Side-chain changes in a minibinder against a Roadblock/LAMTOR2 domain

The binder covered a patch where a helix of the target lay beside an exposed strand, with a loop at each end of that strand. The surface mixed alanines, larger aliphatic side chains and aromatic rings with several glutamates and glutamines. The target was a Roadblock/LAMTOR2 domain-containing protein from Bursaphelenchus, and the binder had 94 residues. All structures and binding outcomes here were computed, and none was checked by experiment.

Target sequence: MRIVESLENVIKLIPEIQSILIVDRDGVPVAGAGEEGRNRPQLTAAYATALEQANRLNIGEQESWVFQYEASQLVVLHSSPFAIFIMATPNANTGLLRQLRERLQPLLKECQLTIAEAQGTA

Starting binder sequence: SAEIRRVGRKYALLGVAVALEQFFASGDAKLIVLPEFRKDGVKIDVEIRIVRDKDGIIDVDTYVWLDDSEEPDVRIAFKGLTLKEAKALAKALQ

Predicted complex (target, then binder):
């Protein structure tokens, strides 16, 4: 199944999700679904910087950050070398969104393999 | 303890940078609670509040508690910001 199709299926299963964006360690988009796949380079770059700085604090691995806004929530899931940005309605089940970190591991492995194959054939 | 306060402050400011970038994209903010953690056995909790009034003025309030203290051990406030100033703040914190 194509990576984007898998992400679209997640949105179908959890309709409160508005978009999902997978980025690499520098915040560069790898794959996305929903909201027409529009990325947010300022947001993803800021997160990449914040995560690097947080890791230097020796405070343990940060698996997720949850930002609850009045009209939305943003859940950022960290699973090196990737991060997953989930934009959802404020009433979305935050615990369910955080569980996507483990549920999406096979997809992240596929992303990593696809990137490795492209670099090896280049 | 001074080092733990410094770690808490830095963590909070990293959270502010990310929270502001999402605020600029969405136009909406409220109460943000960062994941708690422990440093040298001390529990650190961070809350960030971003509000925009009817005139477009932005306030960012950040609070850090150590070991469930009654009062915040660190408070960082950026009051009366225009959108341009808030964007400059977010950039400076990155």
């Amino acid at each position: 199944m194509r990576i984007v199709e898998s992400l679209e299926n997640v949105i179908k299963l959890i309709p409160e999700i508005q978009s999902i964006l997978i980025v690499d360690r520098d915040g560069v988009p790898v794959a996305g679904a929903g909201e027409e796949g529009r990325n947010r380079p300022q947001l993803t770059a800021a997160y990449a910087t914040a995560l690097e700085q947080a890791n230097r604090l020796n405070i343990g691995e940060q698996e997720s950050w949850v930002f609850q806004y009045e009209a939305s929530q943003l859940v950022v899931l960290h699973s090196s070398p990737f991060a997953i940005f989930i934009m959802a309605t404020p009433n979305a089940n935050t615990g369910l969104l955080r569980q996507l970190r483990e549920r999406l591991q096979p997809l992240l492995k596929e992303c990593q393999l696809t990137i490795a194959e492209a670099q090896g054939t280049a | 303890s001074a080092e733990i306060r410094r770690v808490g402050r830095k963590y909070a400011l990293l959270g502010v940078a990310v929270a502001l970038e999402q605020f600029f994209a969405s136009g909406d903010a409220k109460l943000i609670v960062l994941p708690e953690f422990r440093k040298d056995g001390v529990k650190i909790d961070v809350e960030i509040r971003i509000v925009r009034d009817k005139d477009g003025i932005i306030d960012v309030d950040t609070y850090v508690w150590l070991d469930d203290s009654e009062e915040p051990d660190v408070r960082i406030a950026f009051k009366g910001l225009t959108l341009k100033e808030a964007k400059a703040l977010a950039k400076a914190l990155q």

At the start, the binder's first helix and first strand covered the target's Leu57, Ile59, Trp65, Phe67 and Tyr69. Each variant was built from, and compared with, the best design so far, called the incumbent.

Ala19Glu + Leu31His, placed in the starting design, shifted predicted binding unfavorably. The binder's Ala19 had rested on the target's Phe67 and made a backbone hydrogen bond to Tyr69, while its Leu31 grazed the target's Gln68. The variant had no reliable pose. A carboxylate against an aromatic face may have been costly, but neither change was tested alone.

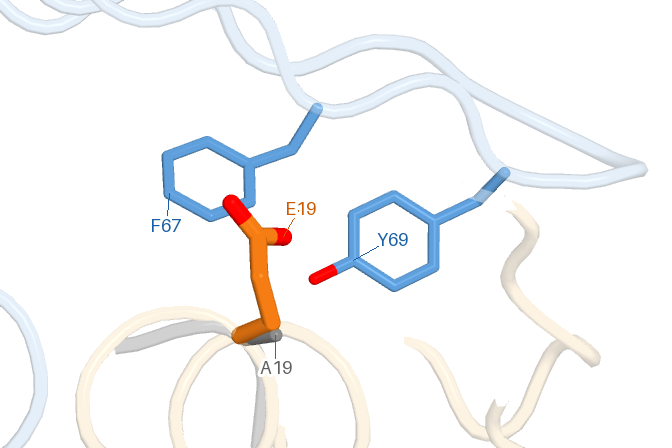
Ala19Glu overlaid on the earlier pose near the target's Phe67 and Tyr69, with the old side chain gray, the new one orange and target residues blue. Throughout, dashed lines are the polar contacts of just the one model drawn; the discussion ignores those that don't recur across predictions.

Val33Met + Lys39Tyr had a predicted affinity similar to the incumbent's. Binder position 33 only brushed the target's Val66 either way. Position 39 traded a hydrogen bond to the target's Leu57 backbone for packing on Ile59, apparently an even exchange.

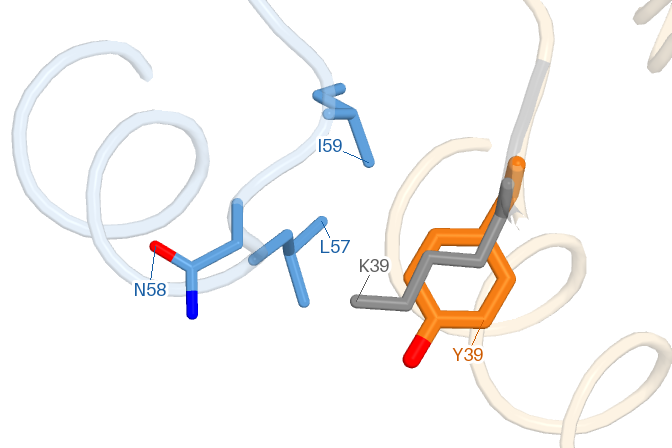
Lys39Tyr beside the target's Leu57, Asn58 and Ile59.

After Gln22Lys + Ala29Tyr + Phe37Glu + Gln94Asp, modelled binding was worse, and no dependable pose emerged. The binder's Gln22 had hydrogen-bonded to the target's Arg40 and packed on Tyr69, Leu74 and Met87. The other three had touched the target's Tyr69, Ile59 and Ala46, respectively. Three new charges at largely nonpolar contacts were a plausible cause.

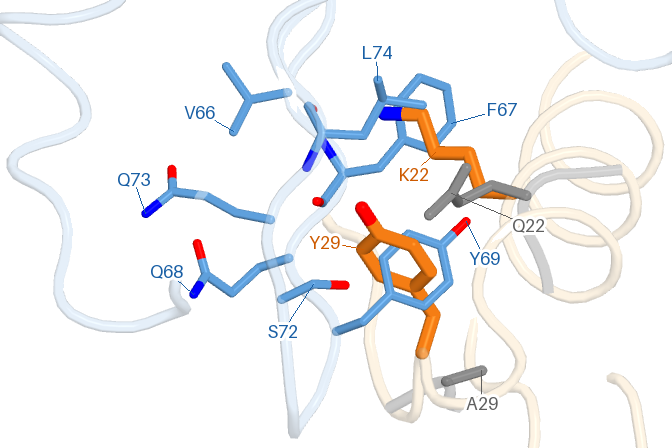
Gln22Lys and Ala29Tyr overlaid on the earlier pose near the target's Phe67, Tyr69 and Leu74.

Ala29Ile + Gln94Leu shifted predicted binding very favorably and became the incumbent. Binder position 29 went from packing on the target's Tyr69 to a backbone hydrogen bond with Glu70. Where the binder's Gln94 had touched only the target's Ala46, leucine covered Ala46, Thr49 and Ala50 and bonded through its backbone to Gln53. The binder's Lys10 also gained a bond to that glutamine. Leucine suited this small-residue helix face chemically, though the credit belonged to the pair.

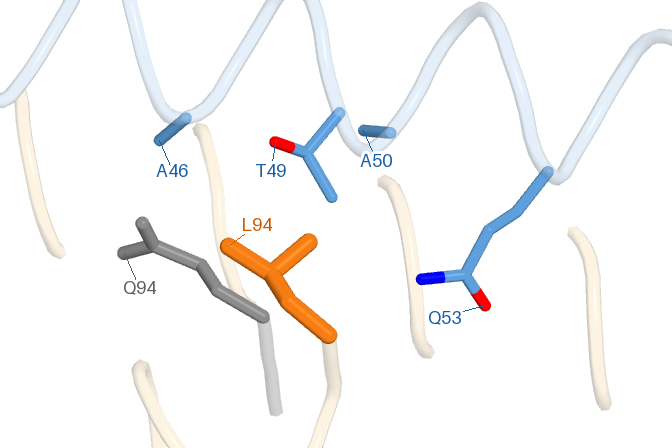
Gln94Leu against the target's Ala46, Thr49, Ala50 and Gln53.

Glu21Lys + Leu31Pro + Pro35Lys + Leu93Ile had far lower predicted affinity. The binder's Pro35 had packed on the target's Ser64, Trp65 and Val66, whereas lysine barely reached Ser64. Binder position 21 lost the target's Leu43, position 31 lost its light contacts, and Ile93 only skimmed the target's Gln53. Proline lacks a backbone NH, so placing it at 31 may also have disturbed the binder's strand.

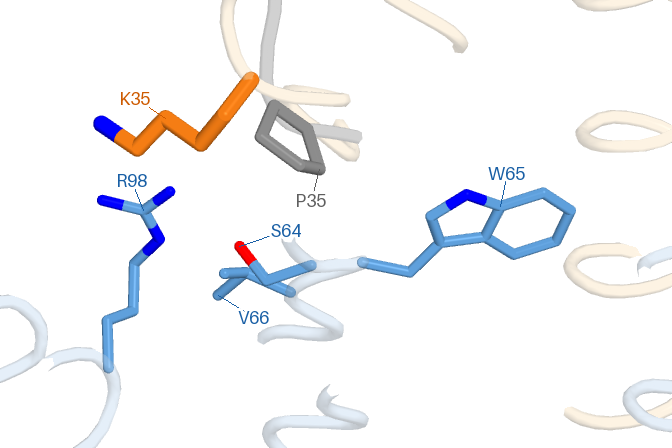
Pro35Lys near the target's Ser64, Trp65 and Val66.

Modelled binding after Asp28Asn + Leu31Ile + Ile32Leu + Arg38Ile was far worse than the incumbent's. The binder's Asp28 had hydrogen-bonded to the target's backbone from Glu70 to Ser72 and to the Ser72 side chain. Asparagine kept just a backbone bond with Glu70, perhaps because an amide accepts such bonds less well than a carboxylate. Binder positions 31 and 32 both lost the target's Tyr69, while 38 remained marginal.

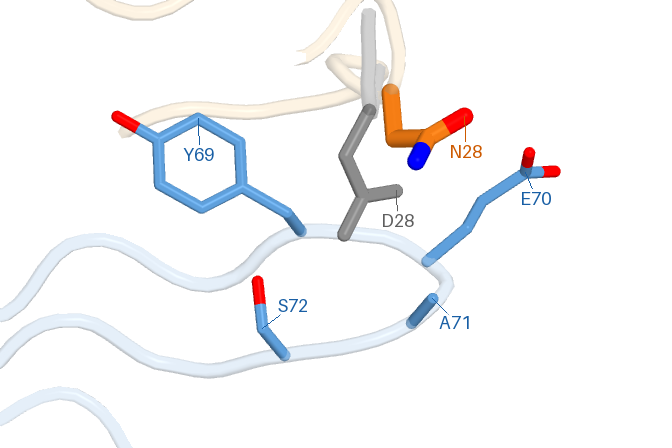
Asp28Asn at the target's loop from Tyr69 to Ser72.

Lys30Arg left predicted binding where it was. The binder's lysine had packed on the target's Glu70, and arginine only grazed Gln68, Tyr69 and Glu70. Neither formed a salt bridge, which may explain the indifference.

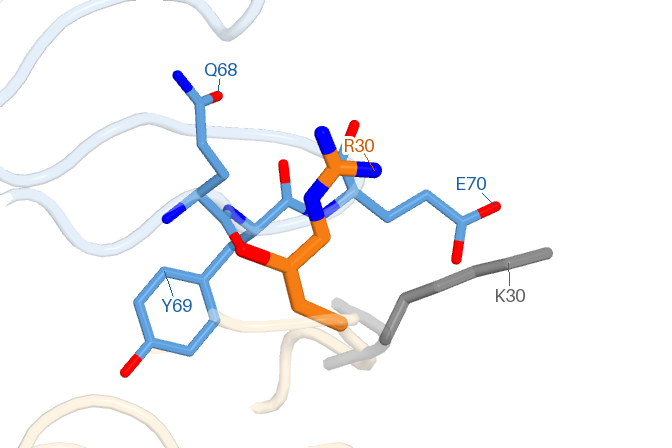
Lys30Arg beside the target's Gln68, Tyr69 and Glu70.

Glu21Tyr + Asp28His + Val33Tyr + Phe37Val had lower predicted affinity. The binder's Tyr21 added the target's Gln42 to its contacts with Leu43 and Ala46, and its Val37 reached the target's Gln62 as well as Ile59. However, the binder's Tyr33 made little contact, and its His28 merely leaned on the target's Glu70. Losing the aspartate's hydrogen bonds may have outweighed the added packing.

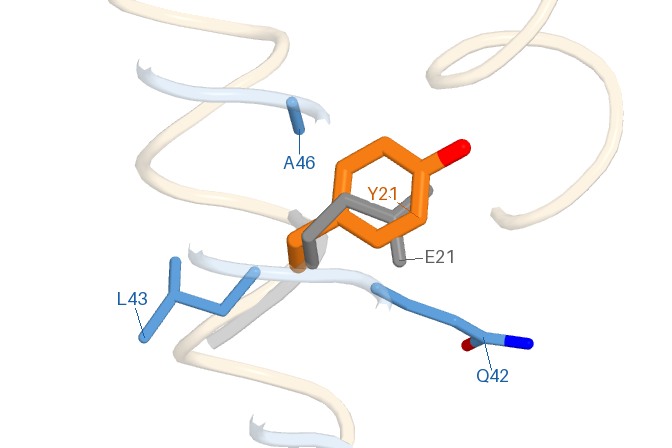
Glu21Tyr near the target's Gln42, Leu43 and Ala46.

With Gly15Val + Val18Tyr + Gln22Ile + Leu31Ile, modelled binding was far worse, and the pose moved. The binder's Val18 had sat on the target's Trp65 and Phe67, but tyrosine left Phe67 and reached Ala46, Thr49 and Ala50. The binder's Val15 packed on the target's Trp65, and its Ile22 and Ile31 on the target's Tyr69. Its Lys10 lost the bond to the target's Gln53. Extra bulk on the helix face probably displaced the binder.

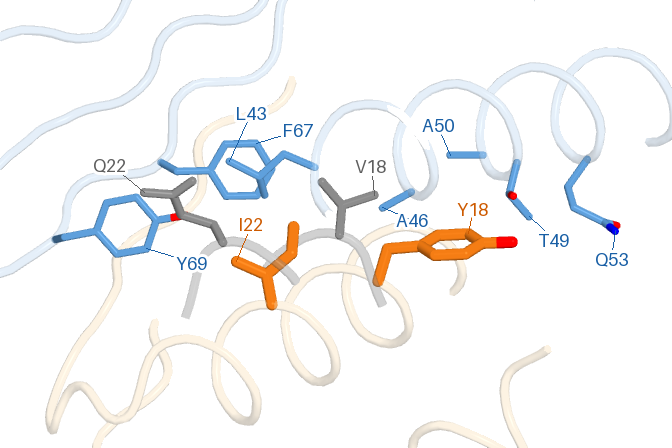
Val18Tyr and Gln22Ile among the target's Leu43, Ala46, Ala50, Phe67 and Tyr69.

Lys10Ala + Ile29Ser + Leu34Glu + Glu36Asp shifted predicted binding favorably and became the incumbent, in an altered pose. Binder position 10 gave up the target's Gln53 and Leu57, while 29 retained a bond to Glu70. Position 34 exchanged packing on the target's Trp65 and Phe67 for a backbone bond with Val66 and a hydrogen bond to Gln68. Position 36, previously without steady contact, now paired with the target's Glu63 and Ser64 backbone and also bonded to Ser64 through its side chain. The binder's strand had thus paired with the target's, a likely source of the gain that no single change could claim.

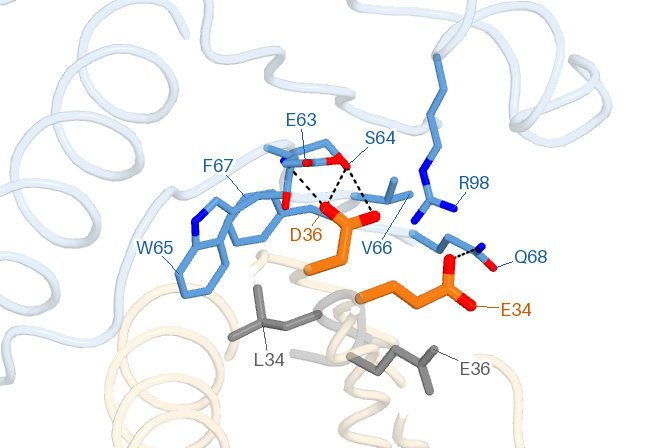
Leu34Glu and Glu36Asp along the target's strand from Glu63 to Gln68.

Tyr11Ala had higher predicted affinity and was carried forward as the incumbent. The binder's tyrosine had packed on the target's Ile59 and Trp65, whereas alanine hardly touched Ile59. The binder's Lys39 gained packing on that isoleucine and lost a bond to the target's Asn58 backbone. The ring may have crowded the new pose, but the contacts did not clearly explain the gain.

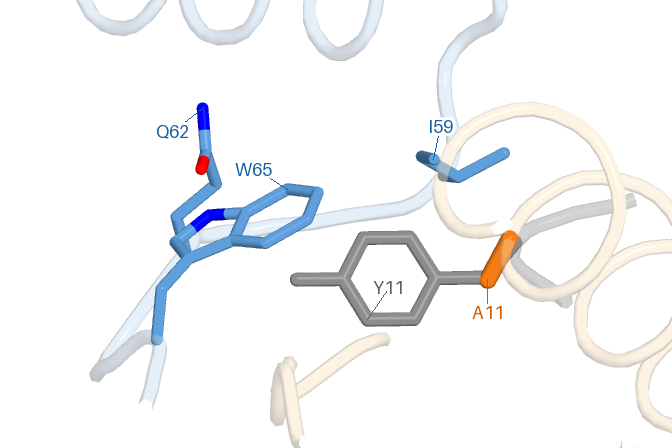
Tyr11Ala near the target's Ile59, Gln62 and Trp65.

Modelled binding after Asp36Ala was on par with the incumbent's. Alanine kept the backbone pairing with the target's Glu63 and Ser64, while shedding both the side-chain bonds to Ser64 and the like charge near Glu63. Those effects may have cancelled, or the backbone may have done most of the work.

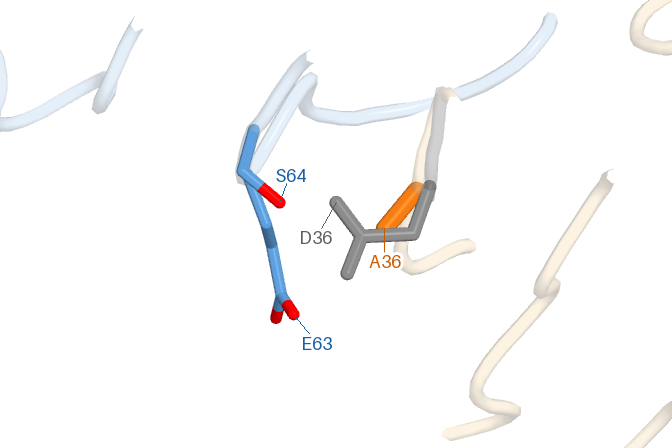
Asp36Ala opposite the target's Glu63 and Ser64.

Asp28Glu + Glu34Tyr + Phe37Ala + Leu94Val left predicted binding about where it was. The binder's Glu28 preserved the bond to the target's Glu70 backbone, and its Tyr34 kept the pairing with the target's Val66 while packing on Val66 and Gln68. Binder position 37 lost the target's Ile59 and Glu61 but kept Gln62, and position 94 lost a faint contact. The phenyl ring appeared dispensable, at least in this combination.

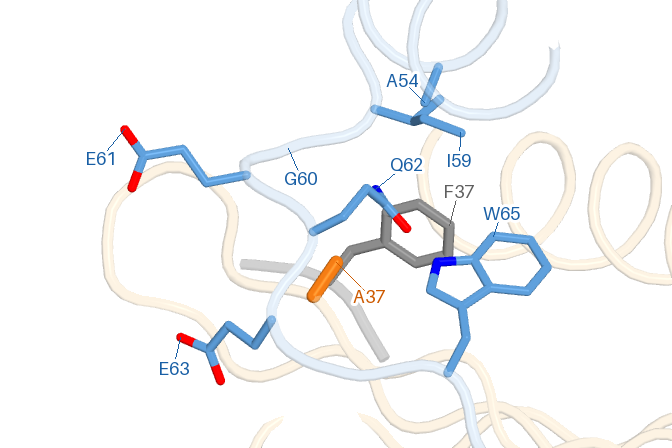
Phe37Ala beside the target's Ile59, Glu61 and Gln62.

Leu94Val alone had a predicted affinity similar to the incumbent's. Both binder side chains only brushed the target's Gln53. The leucine's earlier packing was already gone in this pose, so shortening it presumably cost little.

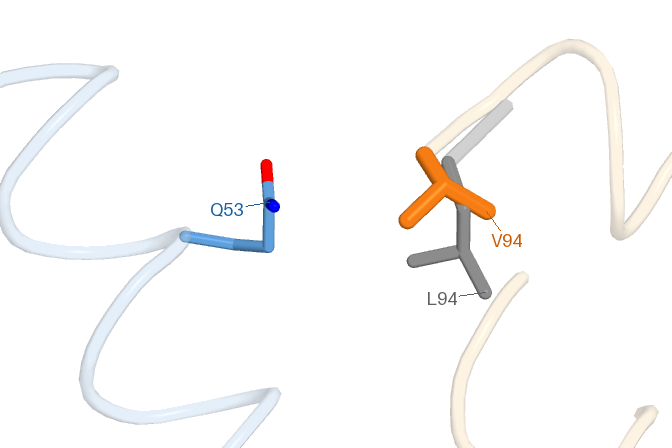
Leu94Val near the target's Gln53.

After Asp28Ser + Phe37Lys, modelled binding was far worse. The binder's Ser28 lost the bond to the target's Glu70 backbone, and binder residues 29 and 30 lost their backbone bonds to that glutamate too. At binder position 37, lysine only skimmed the target's Ile59 to Gln62, where phenylalanine had packed. Since alanine had been tolerated there, the loosened loop or the new charge seemed likelier causes than the missing ring.

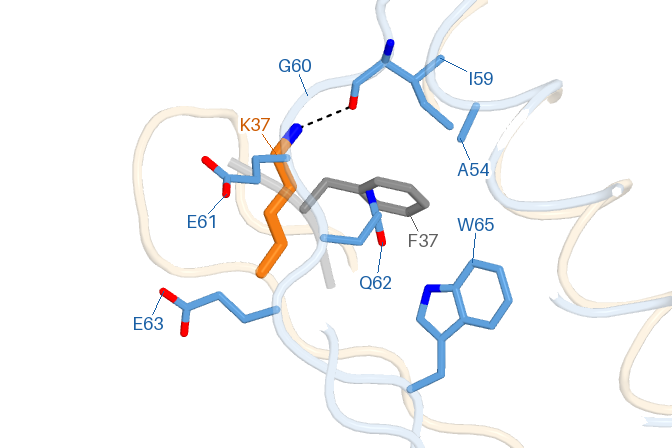
Phe37Lys near the target's Ile59, Gly60, Glu61 and Gln62.

Val7Met + Gln22Ile + Ile32Tyr + Val33Ile shifted predicted binding very unfavorably. Binder positions 7, 32 and 33 kept their partners. The binder's Ile22 added packing on the target's Leu43 and Ala46 but could not make glutamine's hydrogen bond to Tyr69. The binder's Val18 and Leu31 both lost the target's Phe67, and its Lys30 lost the bond to the target's Glu70. Larger side chains may have pried apart a close fit.

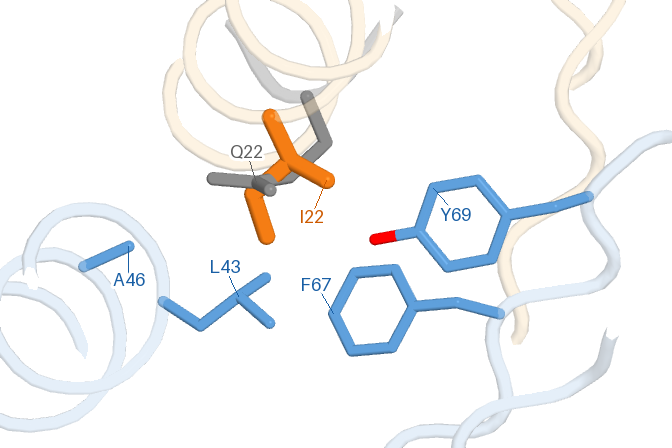
Gln22Ile among the target's Leu43, Ala46, Phe67 and Tyr69.

Gln22Arg + Ser26Lys + Leu31Ile + Lys39Ala had far lower predicted affinity. Binder positions 22 and 26, which had both engaged the target's Tyr69, lost all steady contact, suggesting that long cations fitted poorly there. The binder's Ile31 kept the target's Tyr69 but lost Phe67. Its Ala39 gave up the lysine's bond to the target's Asn58 and most of the packing on Ile59 and Gly60.

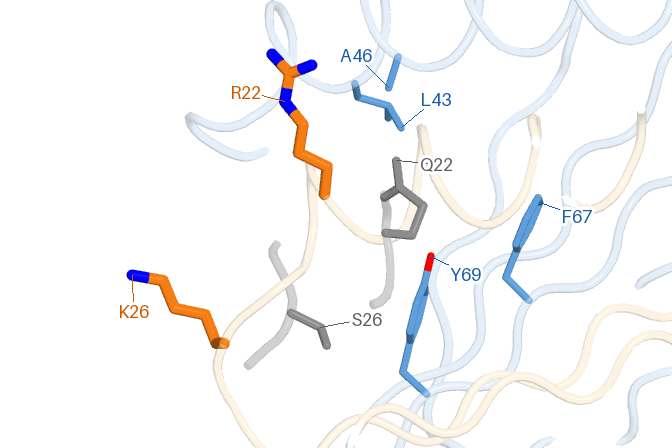
Gln22Arg and Ser26Lys near the target's Leu43, Ala46, Phe67 and Tyr69.

The best design overall was the incumbent established by Tyr11Ala. It differed from the start by Lys10Ala + Tyr11Ala + Ala29Ser + Leu34Glu + Glu36Asp + Gln94Leu, and had far better predicted binding and a confidently modelled interface.

Final binder sequence: SAEIRRVGRAAALLGVAVALEQFFASGDSKLIVEPDFRKDGVKIDVEIRIVRDKDGIIDVDTYVWLDDSEEPDVRIAFKGLTLKEAKALAKALL

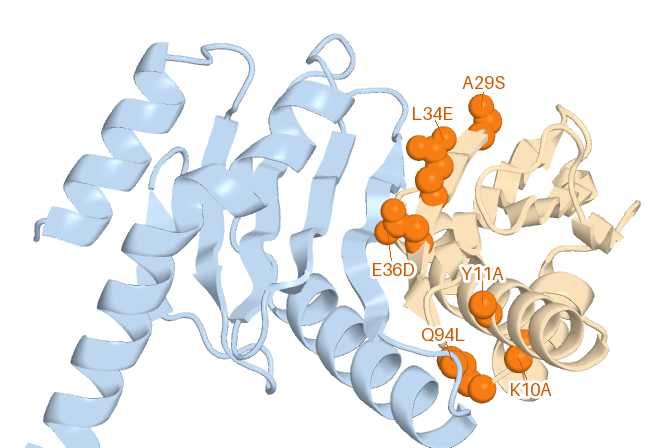
The final complex, with the target pale blue, the binder pale orange and side chains that differ from the start as orange spheres.

The predictions favored a binder strand that paired, through the backbone of positions 32, 34, 36 and 38, with the target's strand from Gln68 back to Glu61. Side chains at binder positions 34 and 36 had some latitude, and the binder's Arg38 added a salt bridge to the target's Glu63. Nonpolar side chains of modest size carried the packing: the binder's Val18, Leu31, Val33 and Pro35 covered the target's Trp65, Phe67 and Tyr69, while its Val7 and Leu14 met the target's Ile59. In this pose, alanine was preferred to tyrosine at binder position 11.

The predictions also favored glutamine at binder position 22, hydrogen-bonded to the target's Tyr69, and a carboxylate at 28, bonded to the target's Glu70 backbone despite the nearby like charge. They argued against replacing the binder's Gln22 or Leu31, removing that carboxylate, or putting a charge at binder position 37, although all of this evidence came from combined changes. Crowding the target's aromatic patch with larger or charged side chains was the broader thing to avoid.